The starting design was a 123-residue nanobody directed against a putative zinc ribbon domain-containing protein from Daejeonella.

Target sequence: MENKNLCQSCSMPIEIDHVKGSEIDGSKSSEYCMYCYENGAFKEPGMSLGQMISVVETQMEKMNLPLKLIEASINKIPKLSRWKI

Starting nanobody: QVQLQESGGGLVQAGGSLRLSCAASGQTSSINRFGWFRQAPGKEREFVALIIWDVGIAYYADSVQGRFTISRDNAETTVYLQMNSLKPEDTAVYYCAARLKNSTKSRDDYDYWGQGTQVTVSS

The two are predicted to dock like this:
């Protein structure tokens, strides 16, 4: 795996504290980003894997990121902890 | 108008490290993102790393993931590329590039480019 410091929901890098999600006690999540996780819970708990992939792809495309980078990021999502059975 | 100046290139043995710097000057408040690219002789320029300026989130090419780290210094409008565990295939001219918030450039292009700094990794 190329980057071990990824949000385990959406694959966004979370190396920087201010992009980490929050636990219920206000501490920073070590597993999830602030767009996916807040106050100890997922912000969109009913979201499907396919919906997450679509959201991530759309957001990265809006940012005009390199296409190979977008492909690499969305290909990691099914393997992330949130989505493993 | 933005000017980019790379520094820190040089000759290093395989397994070694180098730290590149890219100092930006001029109208730098409009920059949305910085990127590092490299070009070896006879090859196309390839993406190495980028940093999204406002939030500090960094992305890397697969070939350098885990070995290179891009970082920023907001106060000096300077971007760094820490290159560890260097390999002979990392030999290239490394370019810093800046993309504006209102850029009309294509997805893989940038508004301003530095002149490049040579990195040579001997085996």
């Amino acid at each position: 795996m190329e980057n071990k410091n990824l949000c385990q929901s959406c694959s966004m890098p979370i190396e920087i504290d201010h992009v980490k999600g929050s636990e219920i006690d206000g501490s920073k999540s070590s597993e999830y980003c602030m767009y996916c996780y807040e106050n100890g819970a997922f912000k969109e708990p009913g979201m499907s894997l396919g919906q997450m992939i679509s959201v991530v792809e759309t957001q990265m495309e809006k940012m005009n990121l390199p296409l190979k980078l977008i492909e690499a990021s969305i290909n990691k999502i099914p393997k992330l902890s949130r989505w493993k059975i | 108008q933005v000017q980019l100046q790379e520094s820190g290139g040089g000759l290093v043995q395989a397994g070694g490290s180098l730290r590149l710097s890219c100092a930006a000057s001029g109208q730098t408040s409009s920059i949305n993102r910085f990127g590092w690219f490299r070009q070896a002789p006879g090859k196309e320029r390839e993406f190495v790393a980028l940093i999204i300026w406002d939030v500090g989130i960094a992305y890397y090419a697969d070939s350098v993931q885990g070995r290179f780290t891009i970082s920023r210094d907001n106060a000096e409008t300077t971007v760094y590329l820490q290159m560890n565990s260097l390999k002979p295939e990392d030999t290239a001219v490394y370019y810093c590039a800046a993309r504006l918030k209102n850029s009309t450039k294509s997805r893989d292009d940038y508004d301003y480019w530095g002149q490049g700094t040579q990195v040579t990794v001997s085996s």

Every structure and binding effect described here was computed, and none was measured. Residues are numbered sequentially along each chain, without an antibody numbering scheme.

The nanobody sat mainly on the target's stretch from M63 to L69. From CDR1, R33 hydrogen-bonded to the backbone of target M63 and N64, while R107 in CDR3 lay along target N64 to L67. CDR2 set L50, I52 and Y59 against the same hydrophobic region, and reached the target's P13 and H18 through I57 and V55, respectively.

The first mutant carried N32Q, at a CDR1 position with no steady target contact. It was predicted to be a tighter binder than the starting design and became the parent sequence. Q32 only grazed target M63, but binder R33 gained packing on target L65, and binder F47 and L50 on target L69. The benefit may have been indirect, through closer seating on these leucines.

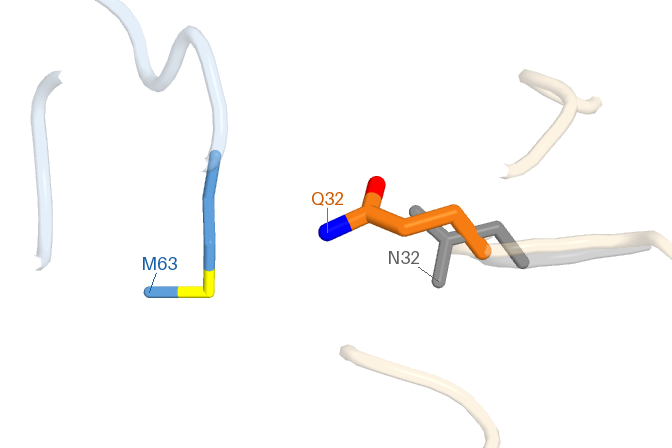
N32Q beside target M63, with the old side chain in gray, the new one in orange and the target in blue. The close-ups each come from a single predicted structure, whose polar contacts are dashed; the text follows the consensus of the predictions, so the two can differ.

The next mutant combined R33H, I52V and R107Y. R33 had bonded to the target's M63 and N64 backbone, I52 had rested on M63, and R107 had covered N64 to L67. The result was a weaker predicted hit than the parent sequence. H33 and V52 preserved the old contacts, whereas Y107 reached target E61 but lost the packing and backbone bond at L65. That loss was a possible cause, though no replacement was tested alone.

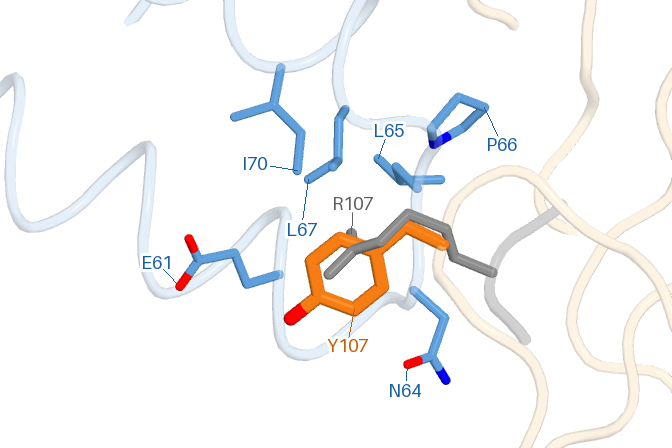
R107Y with target E61, N64 to L67 and I70.

R107Y was then joined by V55W and Y59F in CDR2, where the V55 backbone had bonded to target H18 and Y59 had packed against target P13, M60 and L69. Predicted affinity fell sharply. The mutant could not be placed reliably on the target, so no contacts were available to apportion blame.

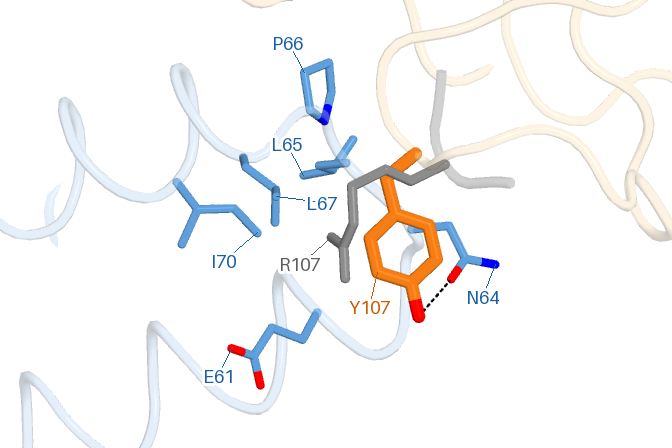
R107Y shown against target E61, N64 to L67 and I70.

R33K, I52M and R99H changed the arginine bonded to target M63 and N64, the isoleucine on M63, and a CDR3 arginine that brushed N64. The resulting binder was modelled as far looser than the parent sequence. M52 and H99 behaved like their predecessors, but K33 kept only the N64 bond, and binder F47 and L50 left target L69. Lysine, lacking arginine's broad, flat tip, may have bridged this loop less well.

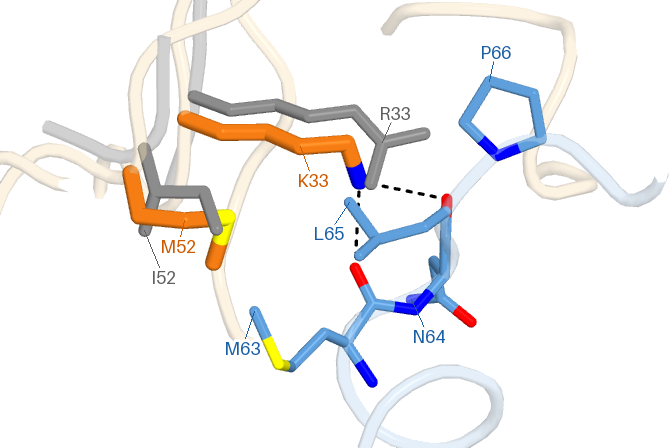
R33K and I52M beside target M63 to P66.

L50D replaced a CDR2 leucine nestled against target L65, P66 and L69. This made a much weaker hit in the prediction, with no trustworthy bound arrangement. A carboxylate here would probably shed its water without finding a polar partner.

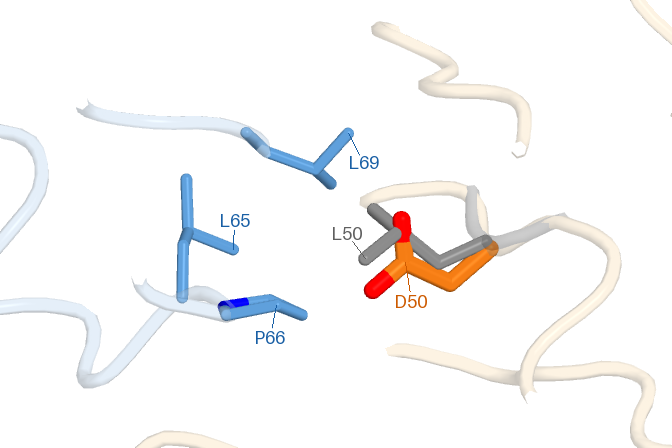
L50D, laid onto the earlier design's pose, with target L65, P66 and L69.

R33W came with N102D and K105R in CDR3. R33 had engaged target M63 to L65, while the other two had no stable contact. Predicted affinity rose, and all three replacements entered the parent sequence. W33 kept the M63 backbone bond and L65 packing, R105 skimmed target N64, and D102 made no lasting contact. Framework F37 and F47 gained target P66, although binder I52 and R107 lost some contacts. An indole can donate a hydrogen bond while covering a leucine, which plausibly suited this spot, but its share was not isolated.

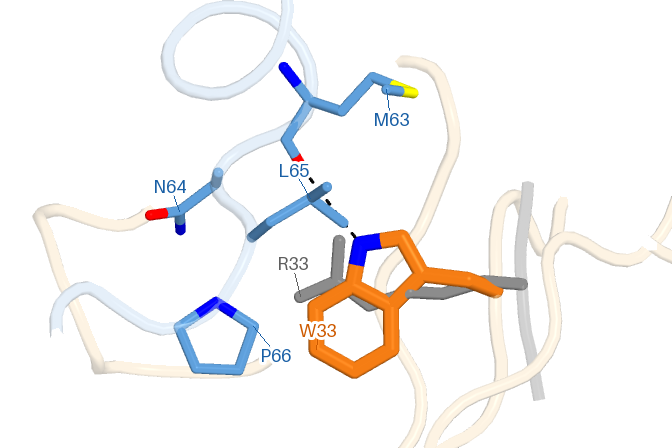
R33W with target M63 to P66.

V55S and S106R followed. By now V55 only lightly touched target I16, H18 and V19, and the S106 backbone bonded to target N64. The mutant was a tighter predicted binder and became the parent sequence. The S55 backbone bonded to H18. R106 made only glancing contact with N64, but the backbone of binder R107 took up a bond to it, and D108 replaced R107 on target L67. Small local adjustments of either loop could have explained the gain.

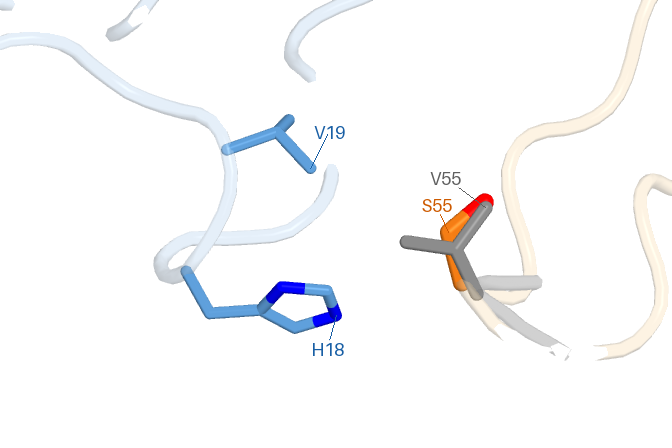
V55S near target H18 and V19.

Y110L removed a CDR3 ring that lay against target N64. It was computed to be a weaker hit than the parent sequence. L110 made no steady contact, binder R99 lost its hold on target M63, and the R105 backbone lost its bond to N64. The tyrosine may have helped brace CDR3 around the target loop.

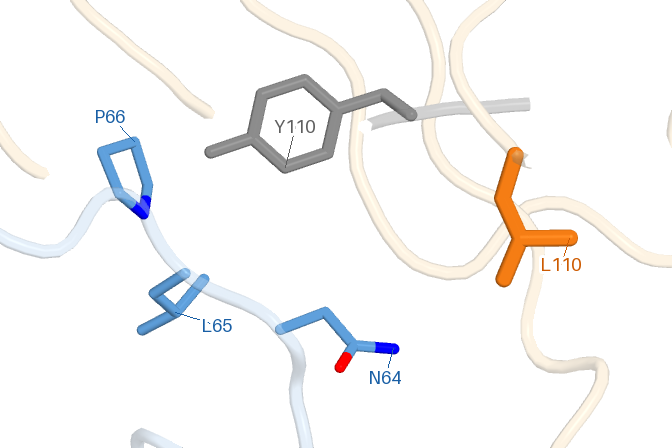
Y110L with target N64, L65 and P66.

Y59V shortened the residue lying across target P13 and L69. The predicted loss of affinity was large. V59 still touched both, though binder I57 lost target M12. Valine probably could not fill the space between the two target segments as a flat ring did.

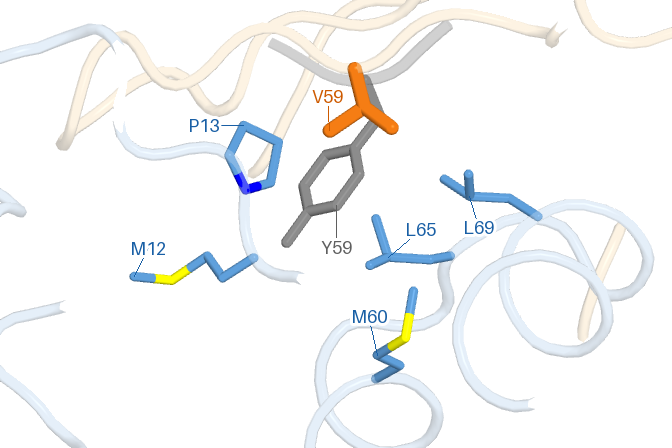
Y59V among target M12, P13, M60, L65 and L69.

W33N was paired with R99H. W33 had held target M63 and L65, and R99 by this stage bonded to the backbone of target K62 and M63 while packing on M63 and N64. The binder was predicted to be far looser than the parent sequence. N33 scarcely reached the loop, H99 engaged only N64, and binder F37 left target P66. Both new side chains seemed too short for the old roles, though their effects could not be separated.

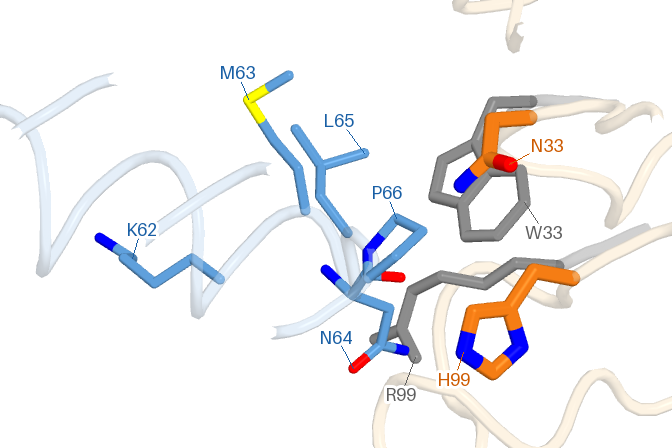
R99H and W33N beside target K62 to P66.

Another mutant combined W33Y, A58K and R106K, changing the tryptophan on target M63 and L65 and two residues that grazed target P13 and N64, respectively. It was a much weaker modelled hit. K58 formed a salt bridge with target E15 and K106 had no steady contact. Y33 bonded to the N64 backbone instead of M63, which binder R99 also released. The salt bridge apparently could not offset these changes.

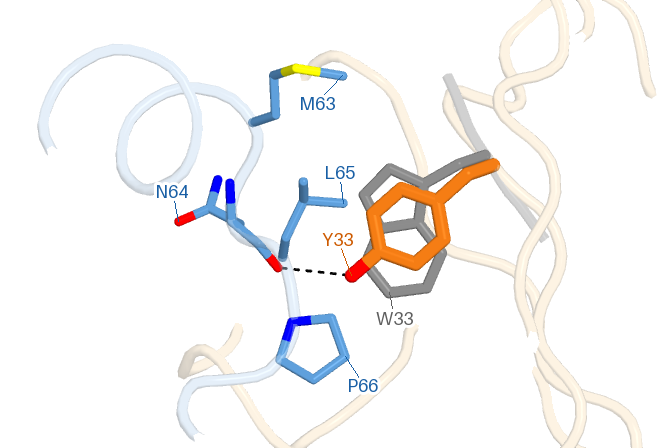
W33Y with target M63 to P66.

D108N neutralized a CDR3 residue that packed on target L67 and bonded to its backbone. Predicted affinity declined. N108 kept the packing but lost the bond, and binder R99 and R105 lost contacts at target M63 and N64. A carboxylate was probably the better acceptor for a backbone NH in this helical part of the target.

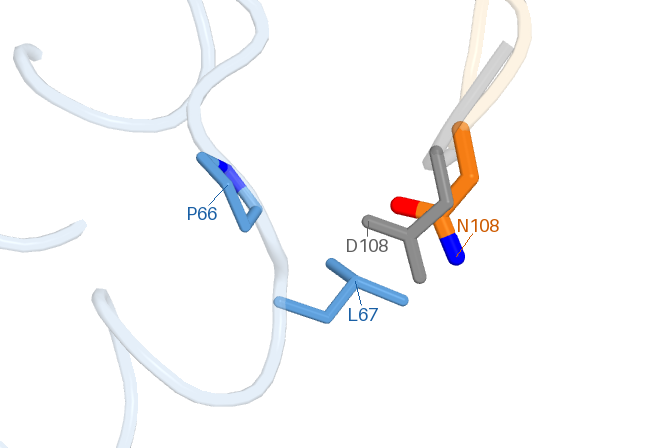
D108N beside target P66 and L67.

Y59V returned with R99K, altering both the ring on target P13 and L69 and the arginine on target K62 to N64. The computed binding was far looser than that of the parent sequence. V59 touched only L69, K99 merely packed on N64, and binder R105, R107 and D108 lost hydrogen bonds. Since Y59V alone had been very costly, the lysine's share was uncertain.

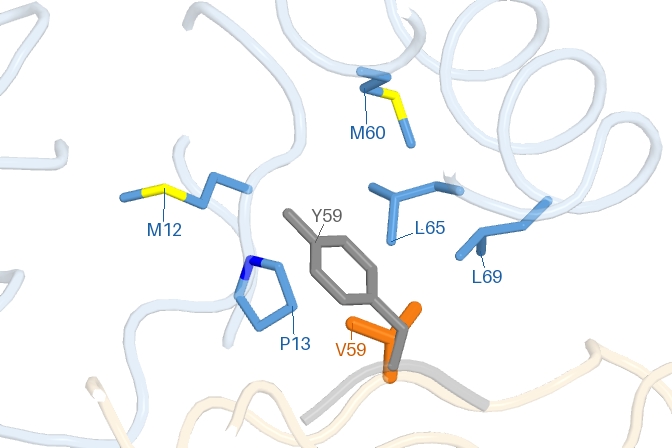
Y59V with target M12, P13, M60, L65 and L69.

R106P replaced a residue at the very fringe of target N64. The prediction was a weaker hit. P106 had no stable contact, and binder R99 and R105 again lost contacts at target M63 and N64. Proline restricts the backbone and may have distorted a loop that bound largely through its main chain.

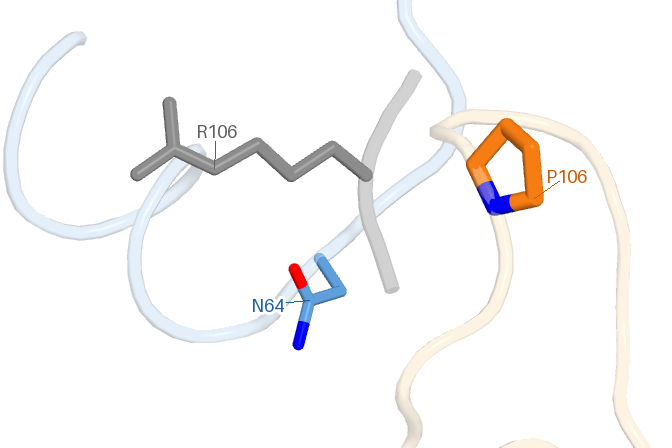
R106P near target N64.

L50F and D108A changed the leucine on target L65, P66 and L69 and the aspartate bonded to target L67. Predicted affinity dropped steeply, and no dependable pose emerged. The ring may have crowded the hydrophobic patch, and alanine could not supply the side-chain bond, but neither was tested alone.

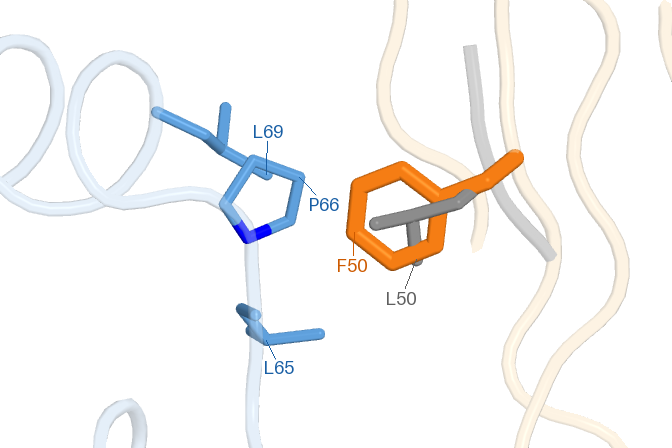
L50F against target L65, P66 and L69.

Y59L put a larger aliphatic residue than valine in place of the tyrosine on target P13 and L69. This binder was expected to be far looser than the parent sequence. L59 touched both residues, but binder R99 and R105 lost contacts at target M63 and N64. Taken with Y59V, this suggested that hydrophobicity alone was insufficient and that tyrosine's shape or hydroxyl mattered.

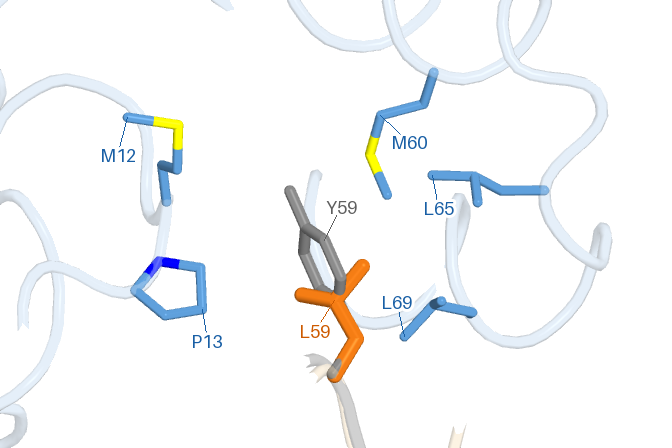
Y59L among target M12, P13, M60, L65 and L69.

Y59L was also combined with I52F and I57F. Beside the tyrosine's contacts with target P13 and L69, I52 had brushed target M63 and L65, and I57 had packed on M12, P13 and V19. The mutant was a much weaker predicted hit. F52 packed on M63, but F57 missed V19, binder S55 lost target H18, and binder L50 lost target L69. The added rings did not rescue Y59L, and their own effects remained unclear.

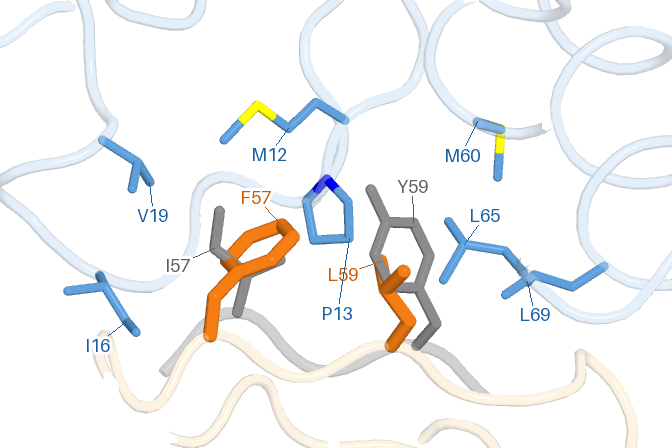
I57F and Y59L with target M12, P13, I16, V19, M60, L65 and L69.

W33Y by itself exchanged the indole that bonded to target M63 and covered L65. The predicted affinity loss was large. Y33 packed along target N64 to P66, but its backbone partner shifted to N64, and binder F37 and F47 came off P66. Tryptophan's particular geometry therefore seemed to matter more than aromaticity, and this replacement could have accounted for much of the loss seen with A58K and R106K.

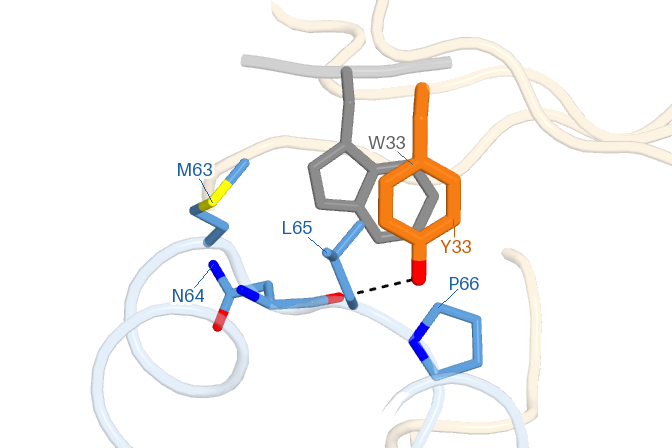
W33Y shown against target M63 to P66.

The best design overall carried N32Q, R33W, V55S, N102D, K105R and S106R. It was predicted to bind far better than the start, with a confidently modelled interface that included a salt bridge from framework D62 to target K76.

Final nanobody: QVQLQESGGGLVQAGGSLRLSCAASGQTSSIQWFGWFRQAPGKEREFVALIIWDSGIAYYADSVQGRFTISRDNAETTVYLQMNSLKPEDTAVYYCAARLKDSTRRRDDYDYWGQGTQVTVSS

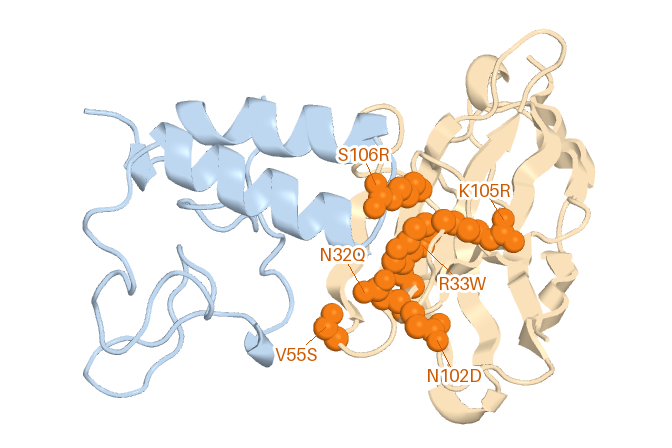
The final complex, with the target in pale blue, the binder in pale orange and side chains that differ from the start as orange spheres.

The predictions favored a binder that covered the target's hydrophobic L65, P66 and L69 while hydrogen-bonding to the exposed backbone nearby. On the binder, that meant leucine at 50 flanked by F37 and F47, tryptophan at 33 to join the target's M63 backbone to L65, and tyrosine at 59 to span target P13 and L69, with I57 on target M12, P13 and V19. In CDR3 they favored aspartate at 108 for target L67, tyrosine at 110 against target N64, and a backbone free to bond to N64. The long R99 on target K62 and M63 also looked useful, though it was never changed alone. The changes to avoid were a negative charge at 50, valine or leucine at 59, tyrosine at 33, proline at 106, asparagine at 108 and leucine at 110.